Sequence variants of a 94-residue minibinder against bacterial arsenate reductase

The target was arsenate reductase from bacteria; the sequence shown may be one domain of it.

Target sequence: MAKLDWMYHRKNCQTCQKTDGYLERKGISVNTIVDCKKEPMTFPEAKSLLKGVKKLYATKGTKVVEVDMASKPADPELISLMIGPSGKLRAPTIKNGDVLVIGFNEDMYGKALAGKK

Starting binder sequence: GDDDLADFAAAFGDDDFAGAGGDDDDVDIDAYEDETGDYFTEVIVKAYKKAKSMEDFKKRLAKSLPKVAKDPDEKKAFKKIAKKTLAVLKAAEQ

Folding the sequences together gives this model.
Amino acid sequence: MAKLDWMYHRKNCQTCQKTDGYLERKGISVNTIVDCKKEPMTFPEAKSLLKGVKKLYATKGTKVVEVDMASKPADPELISLMIGPSGKLRAPTIKNGDVLVIGFNEDMYGKALAGKK
Amino acid sequence: GDDDLADFAAAFGDDDFAGAGGDDDDVDIDAYEDETGDYFTEVIVKAYKKAKSMEDFKKRLAKSLPKVAKDPDEKKAFKKIAKKTLAVLKAAEQ
Repeated sequence: MAKLDWMYHRKNCQTCQKTDGYLERKGISVNTIVDCKKEPMTFPEAKSLLKGVKKLYATKGTKVVEVDMASKPADPELISLMIGPSGKLRAPTIKNGDVLVIGFNEDMYGKALAGKK
Repeated sequence: GDDDLADFAAAFGDDDFAGAGGDDDDVDIDAYEDETGDYFTEVIVKAYKKAKSMEDFKKRLAKSLPKVAKDPDEKKAFKKIAKKTLAVLKAAEQ
């Protein structure tokens, strides 16, 4: 049974429900789940998630943005990808190994989470 | 002031006022945790990156507002999101 390291999750979020369904269909569980309402994450806390991350995947509208962290993206770029309208980290966000995945897109999940092999 | 972001939002039209500290509009930001709110955030960050000063930033947002917010509720949401996004951006510069 595949098991992801960490997820930031909001219960009444349609996008998070799509993630929940995807994980259930694939038989994937998550070691640690943080409730974004109980523990909202600021930008500095969100940047701490990038420690050890080599690849960032984020939805931007209907598109997916892939960022190689070796490019050392500037804070305004990271904010535009990671921070939602509340000023906190977007949900859902998954950290697994050296990847961080923000938002939900089925092809993105297939690509970003397949690297576990 | 107690909240520079209240000053920012109130200054979209450079109104004179008191009690600008806090959220006057009770807009439910949870309703904008979607593509619309993400787009508003993107517009705000882009304006911030281009701006030469806070005054220039305010002018750029004032120009963007009627283009991105089509009704009174979206206008209020954009302003509230701009306050929150600006706080994040300014904190990151420090």

The structures and the changes in binding reported here were all computed, by a model that scores predicted interfaces, and none was measured.

1. V45L replaced a helix 3 residue of the binder. Predicted affinity class for V45L: unaltered, so the starting design remained the running best. Val45 had packed against target Ser80, and Leu45 did the same. Binder Glu42 lost its contact with target Lys60, and binder Lys49 and Leu89 lost theirs with target Pro76. The exchange of one aliphatic side chain for a slightly larger one probably changed too little at this position to matter.

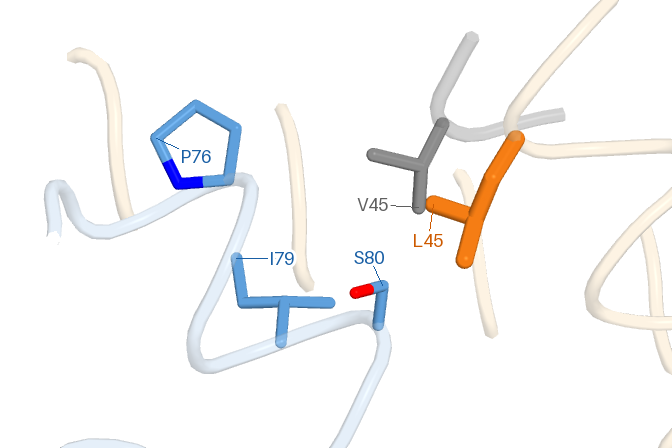
Close-up of V45L, with the old side chain in gray, the new one in orange and target residues Pro76, Ile79 and Ser80 in blue. Dashes in these pictures mark polar contacts in a single prediction; the discussion ignores those that don't recur across predictions.

2. Y32F/A92F combined a loop mutation with one in helix 5. The Y32F/A92F variant was predicted to bind the target worse, and the starting design was kept. Residue 32 touched target Pro85 only marginally, as Tyr or as Phe. Ala92 had packed on target Phe43 and Asp75; Phe92 packed on Phe43 and Pro44. Binder Glu33 gained a side-chain hydrogen bond to the backbone of target Ser86, and binder Asp34 one to target Thr15, but binder Val88 lost its contact with Phe43. The bulky ring at position 92 may have crowded Val88 away, although the two mutations were not separated.

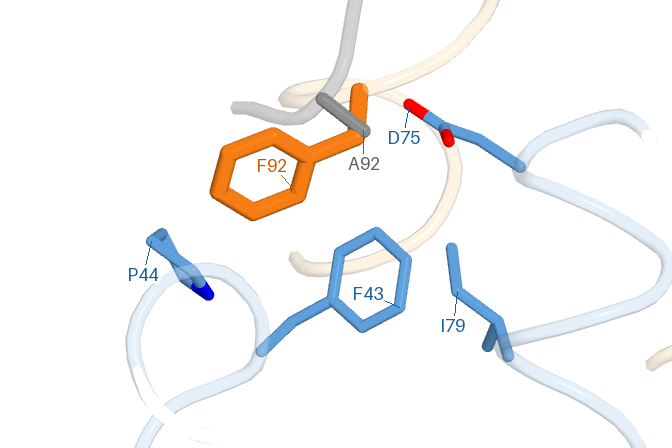
Close-up of A92F, with target residues Phe43, Pro44, Asp75 and Ile79.

3. K49R/L89I changed one residue in helix 3 and one in helix 5. Following K49R/L89I, the binder was predicted to bind the target as tightly as the running best, which stayed unchanged. Arg49 packed on target Pro76 as Lys49 had. Leu89 had packed on target Pro76 and Ile79, whereas Ile89 kept only Ile79. Both mutations preserved the character of the side chain, positive at 49 and aliphatic at 89, which may be why the pair had little effect.

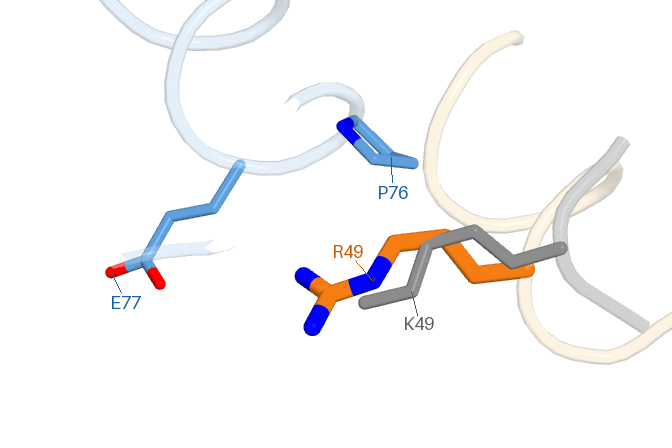
Close-up of K49R, with target residues Pro76 and Glu77.

4. K49M placed an uncharged side chain at the same helix 3 position. The model suggested that K49M left affinity for the target higher than before, and this variant became the running best. Met49 packed on target Pro76, just as Lys49 had, while binder Glu33 no longer packed on target Arg10. A plausible reason for the gain is that a nonpolar side chain suits a proline surface better than a charged one.

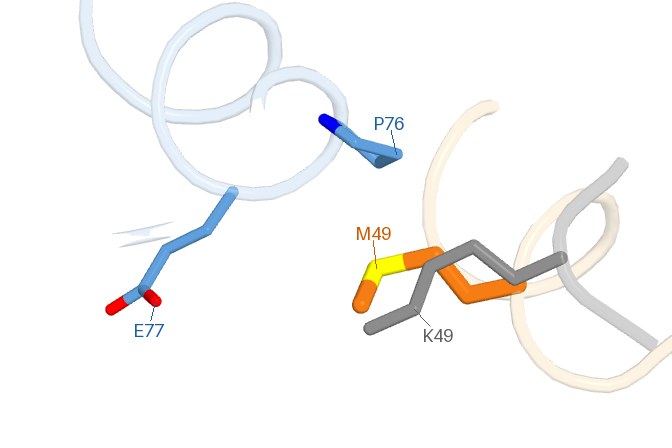
Close-up of K49M, with target residues Pro76 and Glu77.

5. E33M altered a binder loop residue, now in the Met49 background. Predicted affinity class for E33M: unaltered, and the K49M design was retained. Glu33 had formed a salt bridge with target Arg10, packed on target Pro85 and hydrogen-bonded to target Ser86. Met33 gave up the charge and the hydrogen bond but packed on all three residues. Nonpolar contact may have compensated for the polar interactions that were lost.

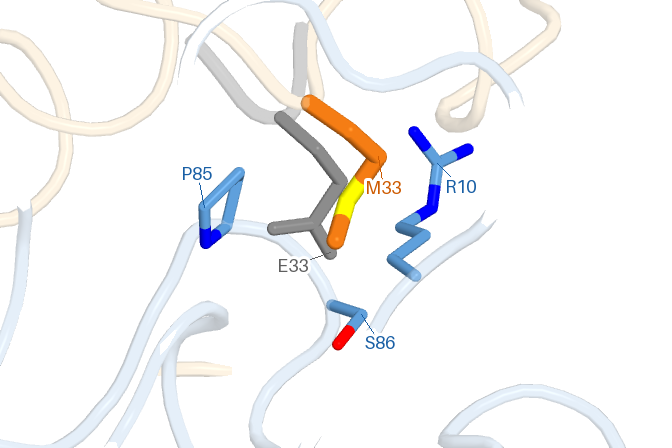
Close-up of E33M, with target residues Arg10, Pro85 and Ser86.

6. E33M/Y39H repeated the loop mutation and added one in helix 3. The E33M/Y39H variant was predicted to bind the target about as well as the running best, which did not change. Met33 again packed on target Arg10, Pro85 and Ser86 in place of the polar contacts of Glu33. Residue 39 had no steady contact with the target as Tyr or as His, which is consistent with the second mutation adding no visible effect.

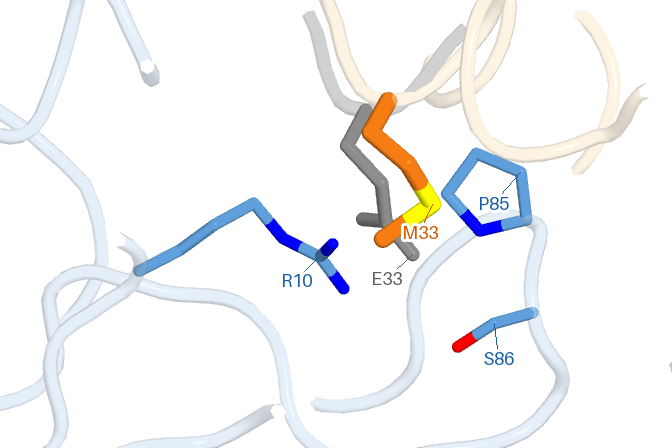
Close-up of E33M in the E33M/Y39H variant, with target residues Arg10, Pro85 and Ser86.

7. E42D/I81F paired a helix 3 mutation with one in helix 5. Following E42D/I81F, the binder was predicted to bind the target much less tightly, and the variant was dropped. The listed contacts do not explain so large a loss. Asp42 still packed on target Lys60 and also formed a salt bridge with it, Phe81 still packed on target Pro85 as Ile81 had, and binder Asp30 gained packing on target Arg10. Which mutation was responsible cannot be determined.

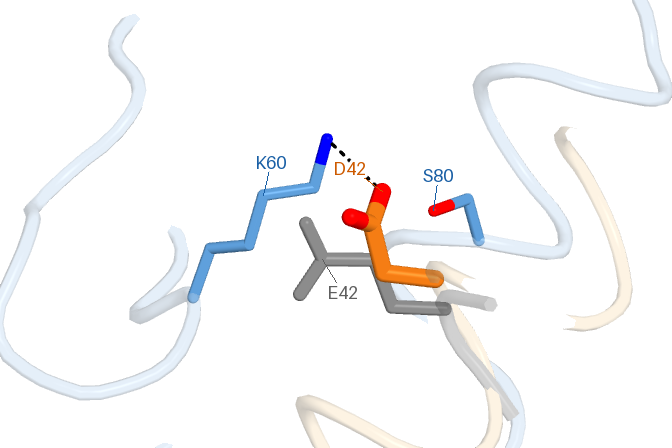
Close-up of E42D, with target residues Lys60 and Ser80.

8. A18G removed a methyl group from helix 2 of the binder. The model suggested that A18G left affinity for the target where it was, and the K49M design stayed in place. Neither Ala18 nor Gly18 had a steady contact with the target. The position lies away from the interface, so a small change there would be expected to have little direct influence.

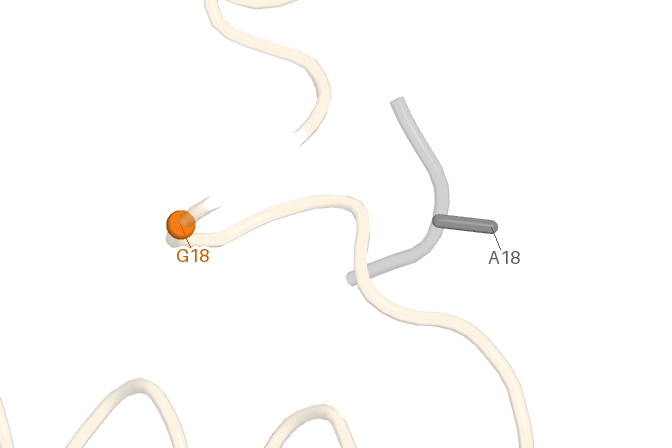
Close-up of A18G, with the old binder laid onto the new pose; no target residue is close enough to be drawn.

9. S64Q introduced a longer polar side chain in helix 4. Predicted affinity class for S64Q: unaltered, and the running best was kept. Ser64 had no steady contact with the target, and Gln64 made none. The added length apparently did not bring the side chain to the target surface.

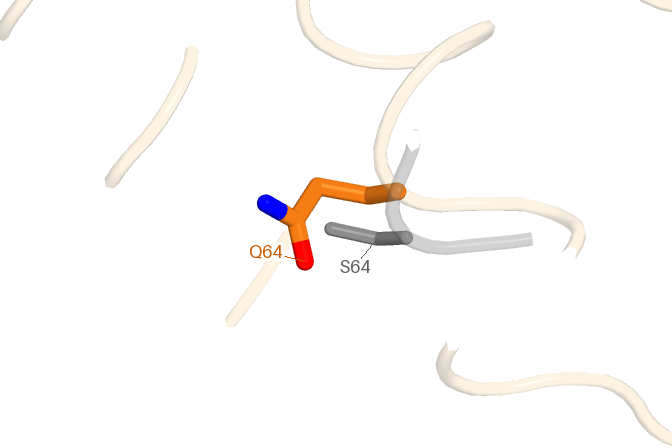
Close-up of S64Q; no target residue is close enough to be drawn.

10. M49R/K84N returned a positive charge to helix 3 and shortened a side chain in helix 5. The M49R/K84N variant was predicted to bind the target about as well as the running best, which was not replaced. Arg49 packed on target Pro76 as Met49 had. Lys84 had packed on target Ser86; Asn84 kept that contact and added a side-chain hydrogen bond to the backbone of target Pro85. Binder Glu33 also packed on target Arg10. The new hydrogen bond may have offset a cost of losing Met49, but the pair leaves this open.

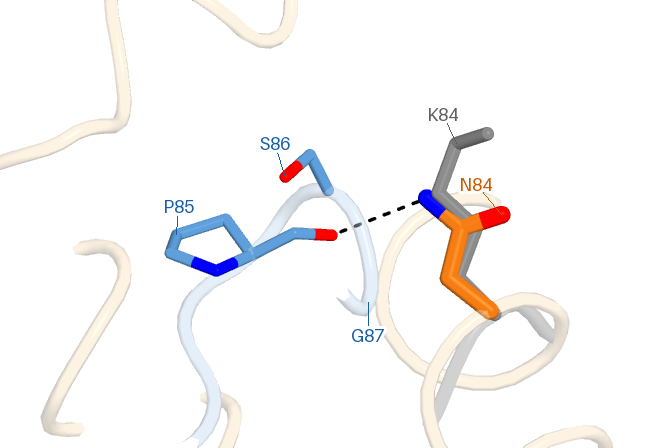
Close-up of K84N, with target residues Pro85, Ser86 and Gly87.

11. A9R put a large, positively charged side chain on helix 1. Following A9R, the binder was predicted to bind the target as tightly as the running best, and the K49M design was carried on. Residue 9 had no steady target contact before or after the mutation. The one listed difference was elsewhere, where binder Glu33 gained packing on target Arg10. Distance from the interface probably accounts for the small effect.

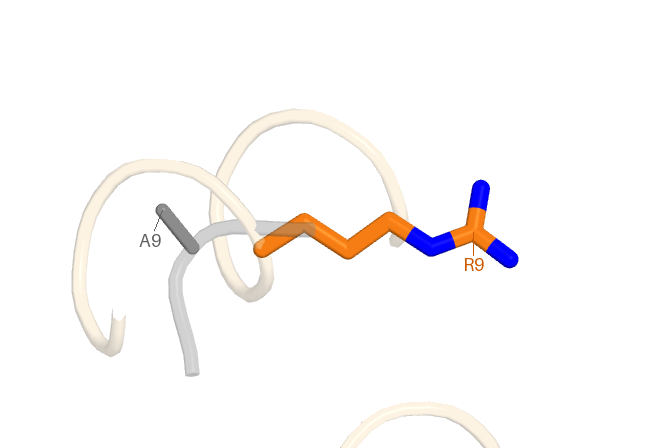
Close-up of A9R; no target residue is close enough to be drawn.

12. V45F set an aromatic ring at the helix 3 position tried earlier with Leu. The model suggested that V45F left affinity for the target lower than before, and the mutation was not kept. Val45 had packed on target Pro76 and Ser80, whereas Phe45 packed on Ile79 and Ser80. Binder Glu33 gained packing on target Arg10 and a side-chain hydrogen bond to the backbone of target Ser86, but lost its packing on Pro85. The ring was probably too large for a site that had accepted Leu.

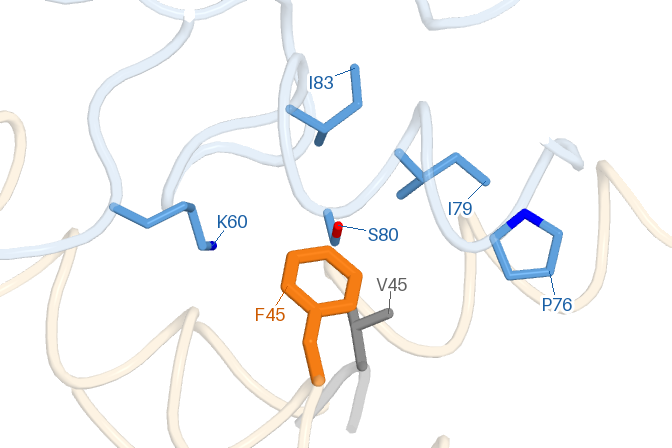
Close-up of V45F, with target residues Lys60, Pro76, Ile79, Ser80 and Ile83.

13. L89V/A92E changed two neighboring positions of helix 5. Predicted affinity class for L89V/A92E: compromised, and the running best stood. Leu89 had packed on target Pro76 and Ile79, and the shorter Val89 kept only Ile79. Ala92 had packed on target Phe43 and Asp75; Glu92 packed on Phe43, Pro44 and Ile79 but brought its negative charge close to that of Asp75. Binder Val88 also lost its contact with Phe43. Repulsion between the like charges is a likely contributor, though the shares of the two mutations are unknown.

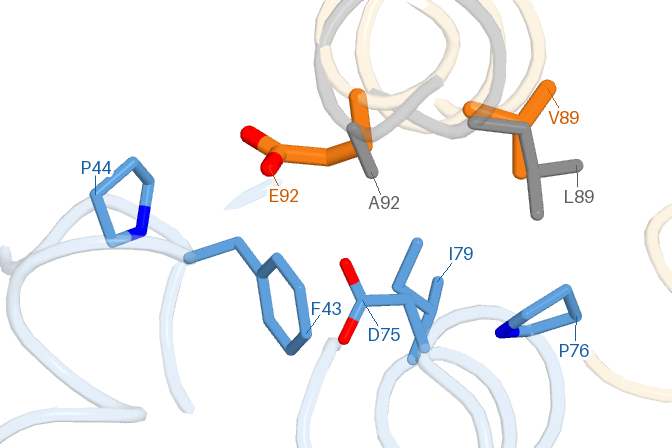
Close-up of A92E and L89V, with target residues Phe43, Pro44, Asp75, Pro76 and Ile79.

14. I81E/L89R put charged side chains at two nonpolar positions of helix 5. The I81E/L89R variant was predicted to bind the target far worse, and it was discarded. Ile81 had packed on target Pro85, and Leu89 on target Pro76 and Ile79. The model gave no reliable placement for the variant, so its new contacts cannot be read. The loss fits the replacement of two nonpolar side chains by charged ones against a largely nonpolar surface, but the mutations were not tested singly.

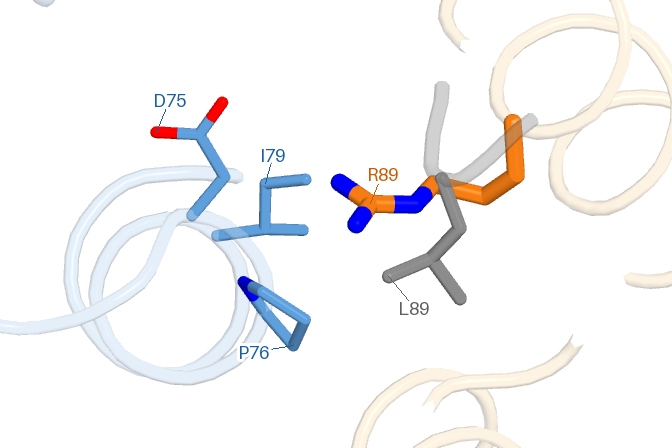
Close-up of L89R, with the variant laid onto the earlier design's pose and target residues Asp75, Pro76 and Ile79.

15. T41V/S64Q joined a helix 3 mutation to the helix 4 mutation already tried alone. Following T41V/S64Q, the binder was predicted to bind the target more tightly, and this variant became the running best. Thr41 had made only marginal contact with target Ile83, Gly84 and Pro85, while Val41 packed on Gly84 and Pro85. Gln64 again had no steady contact. Because S64Q alone had made no difference in the same background, the gain most likely came from T41V, where a nonpolar side chain replaced a polar one beside Pro85. Binder Glu33 also gained packing on target Arg10.

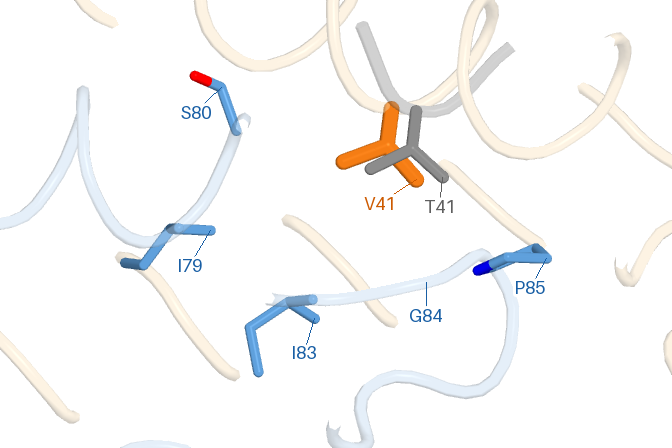
Close-up of T41V, with target residues Ile79, Ser80, Ile83, Gly84 and Pro85.

16. G37M/I81G added a side chain at the start of helix 3 and removed one from helix 5. The model suggested that G37M/I81G left affinity for the target lower than before, and the T41V/S64Q design was retained. Gly37 had barely reached target Pro85, and Met37 packed on it; Ile81 had packed on the same proline, and Gly81 scarcely met it. Binder Glu33 gained packing on target Gly84. The new contact from Met37 apparently did not make up for the loss of the Ile81 side chain, although the pair does not prove this.

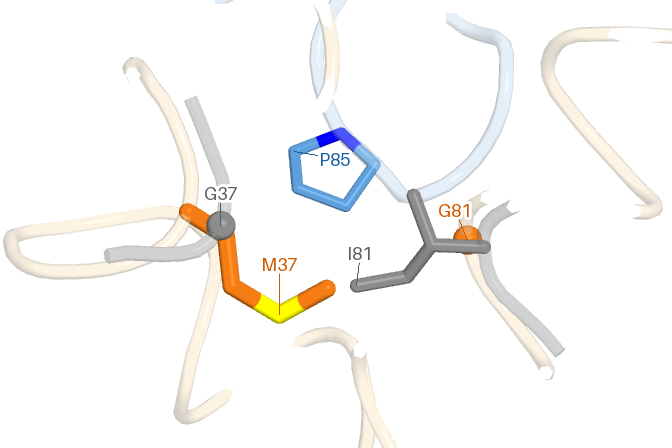
Close-up of I81G and G37M, with target residue Pro85.

The best design overall was therefore the T41V/S64Q variant, which also carried K49M. It was predicted to bind far better than the starting design, through an interface modelled with confidence.

Final binder sequence: GDDDLADFAAAFGDDDFAGAGGDDDDVDIDAYEDETGDYFVEVIVKAYMKAKSMEDFKKRLAKQLPKVAKDPDEKKAFKKIAKKTLAVLKAAEQ

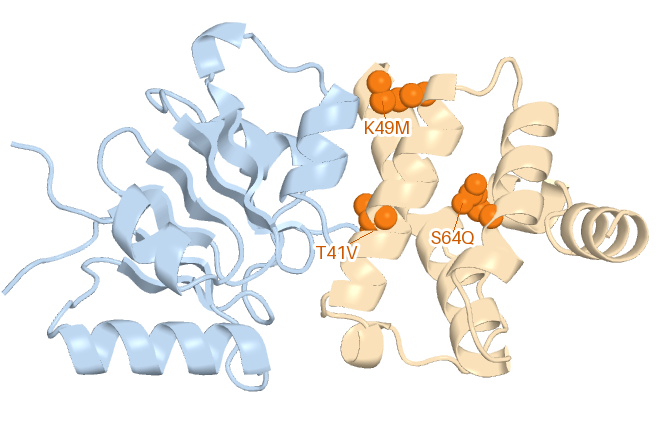
The whole final complex, with the target in pale blue, the binder in pale orange and the side chains that differ from the start as orange spheres.

What the predictions favor against this target

The predictions favor a nonpolar core on helices 3 and 5 of the binder, framed by charged residues. On helix 3, position 41 is best filled by a small nonpolar side chain such as Val, which packs on target Gly84 and Pro85. Position 45 accepts Val or Leu beside target Ser80, but not the larger Phe. Position 49 favors Met over Lys against target Pro76, with some doubt, since Arg49 together with K84N cost nothing.

On helix 5, position 89 needs an aliphatic side chain for target Ile79, and Leu also reaches Pro76. Ile was tolerated there, Val was tested only in a weaker pair, and Arg belonged to a pair that failed badly. Position 81 appears to want Ile against target Pro85, because Phe, Glu and Gly all occurred in weaker variants, each alongside another mutation. Position 92 is best kept as small as Ala near target Phe43 and Asp75; both Phe and Glu appeared in weaker pairs, and a negative charge beside Asp75 is a reasonable thing to avoid.

Around this core, the final model pairs binder Asp30 with target Arg10 and Lys37, and binder Asp38 with target Arg90. These acidic residues were never varied, so their importance is inferred from charge alone. Binder Glu42 lies against target Lys60, and its shortening to Asp was tried only in a pair that lost heavily. Position 33 is more permissive, as Glu and Met performed alike. Positions 9, 18 and 64 lie away from the target, and changes there are expected to contribute little.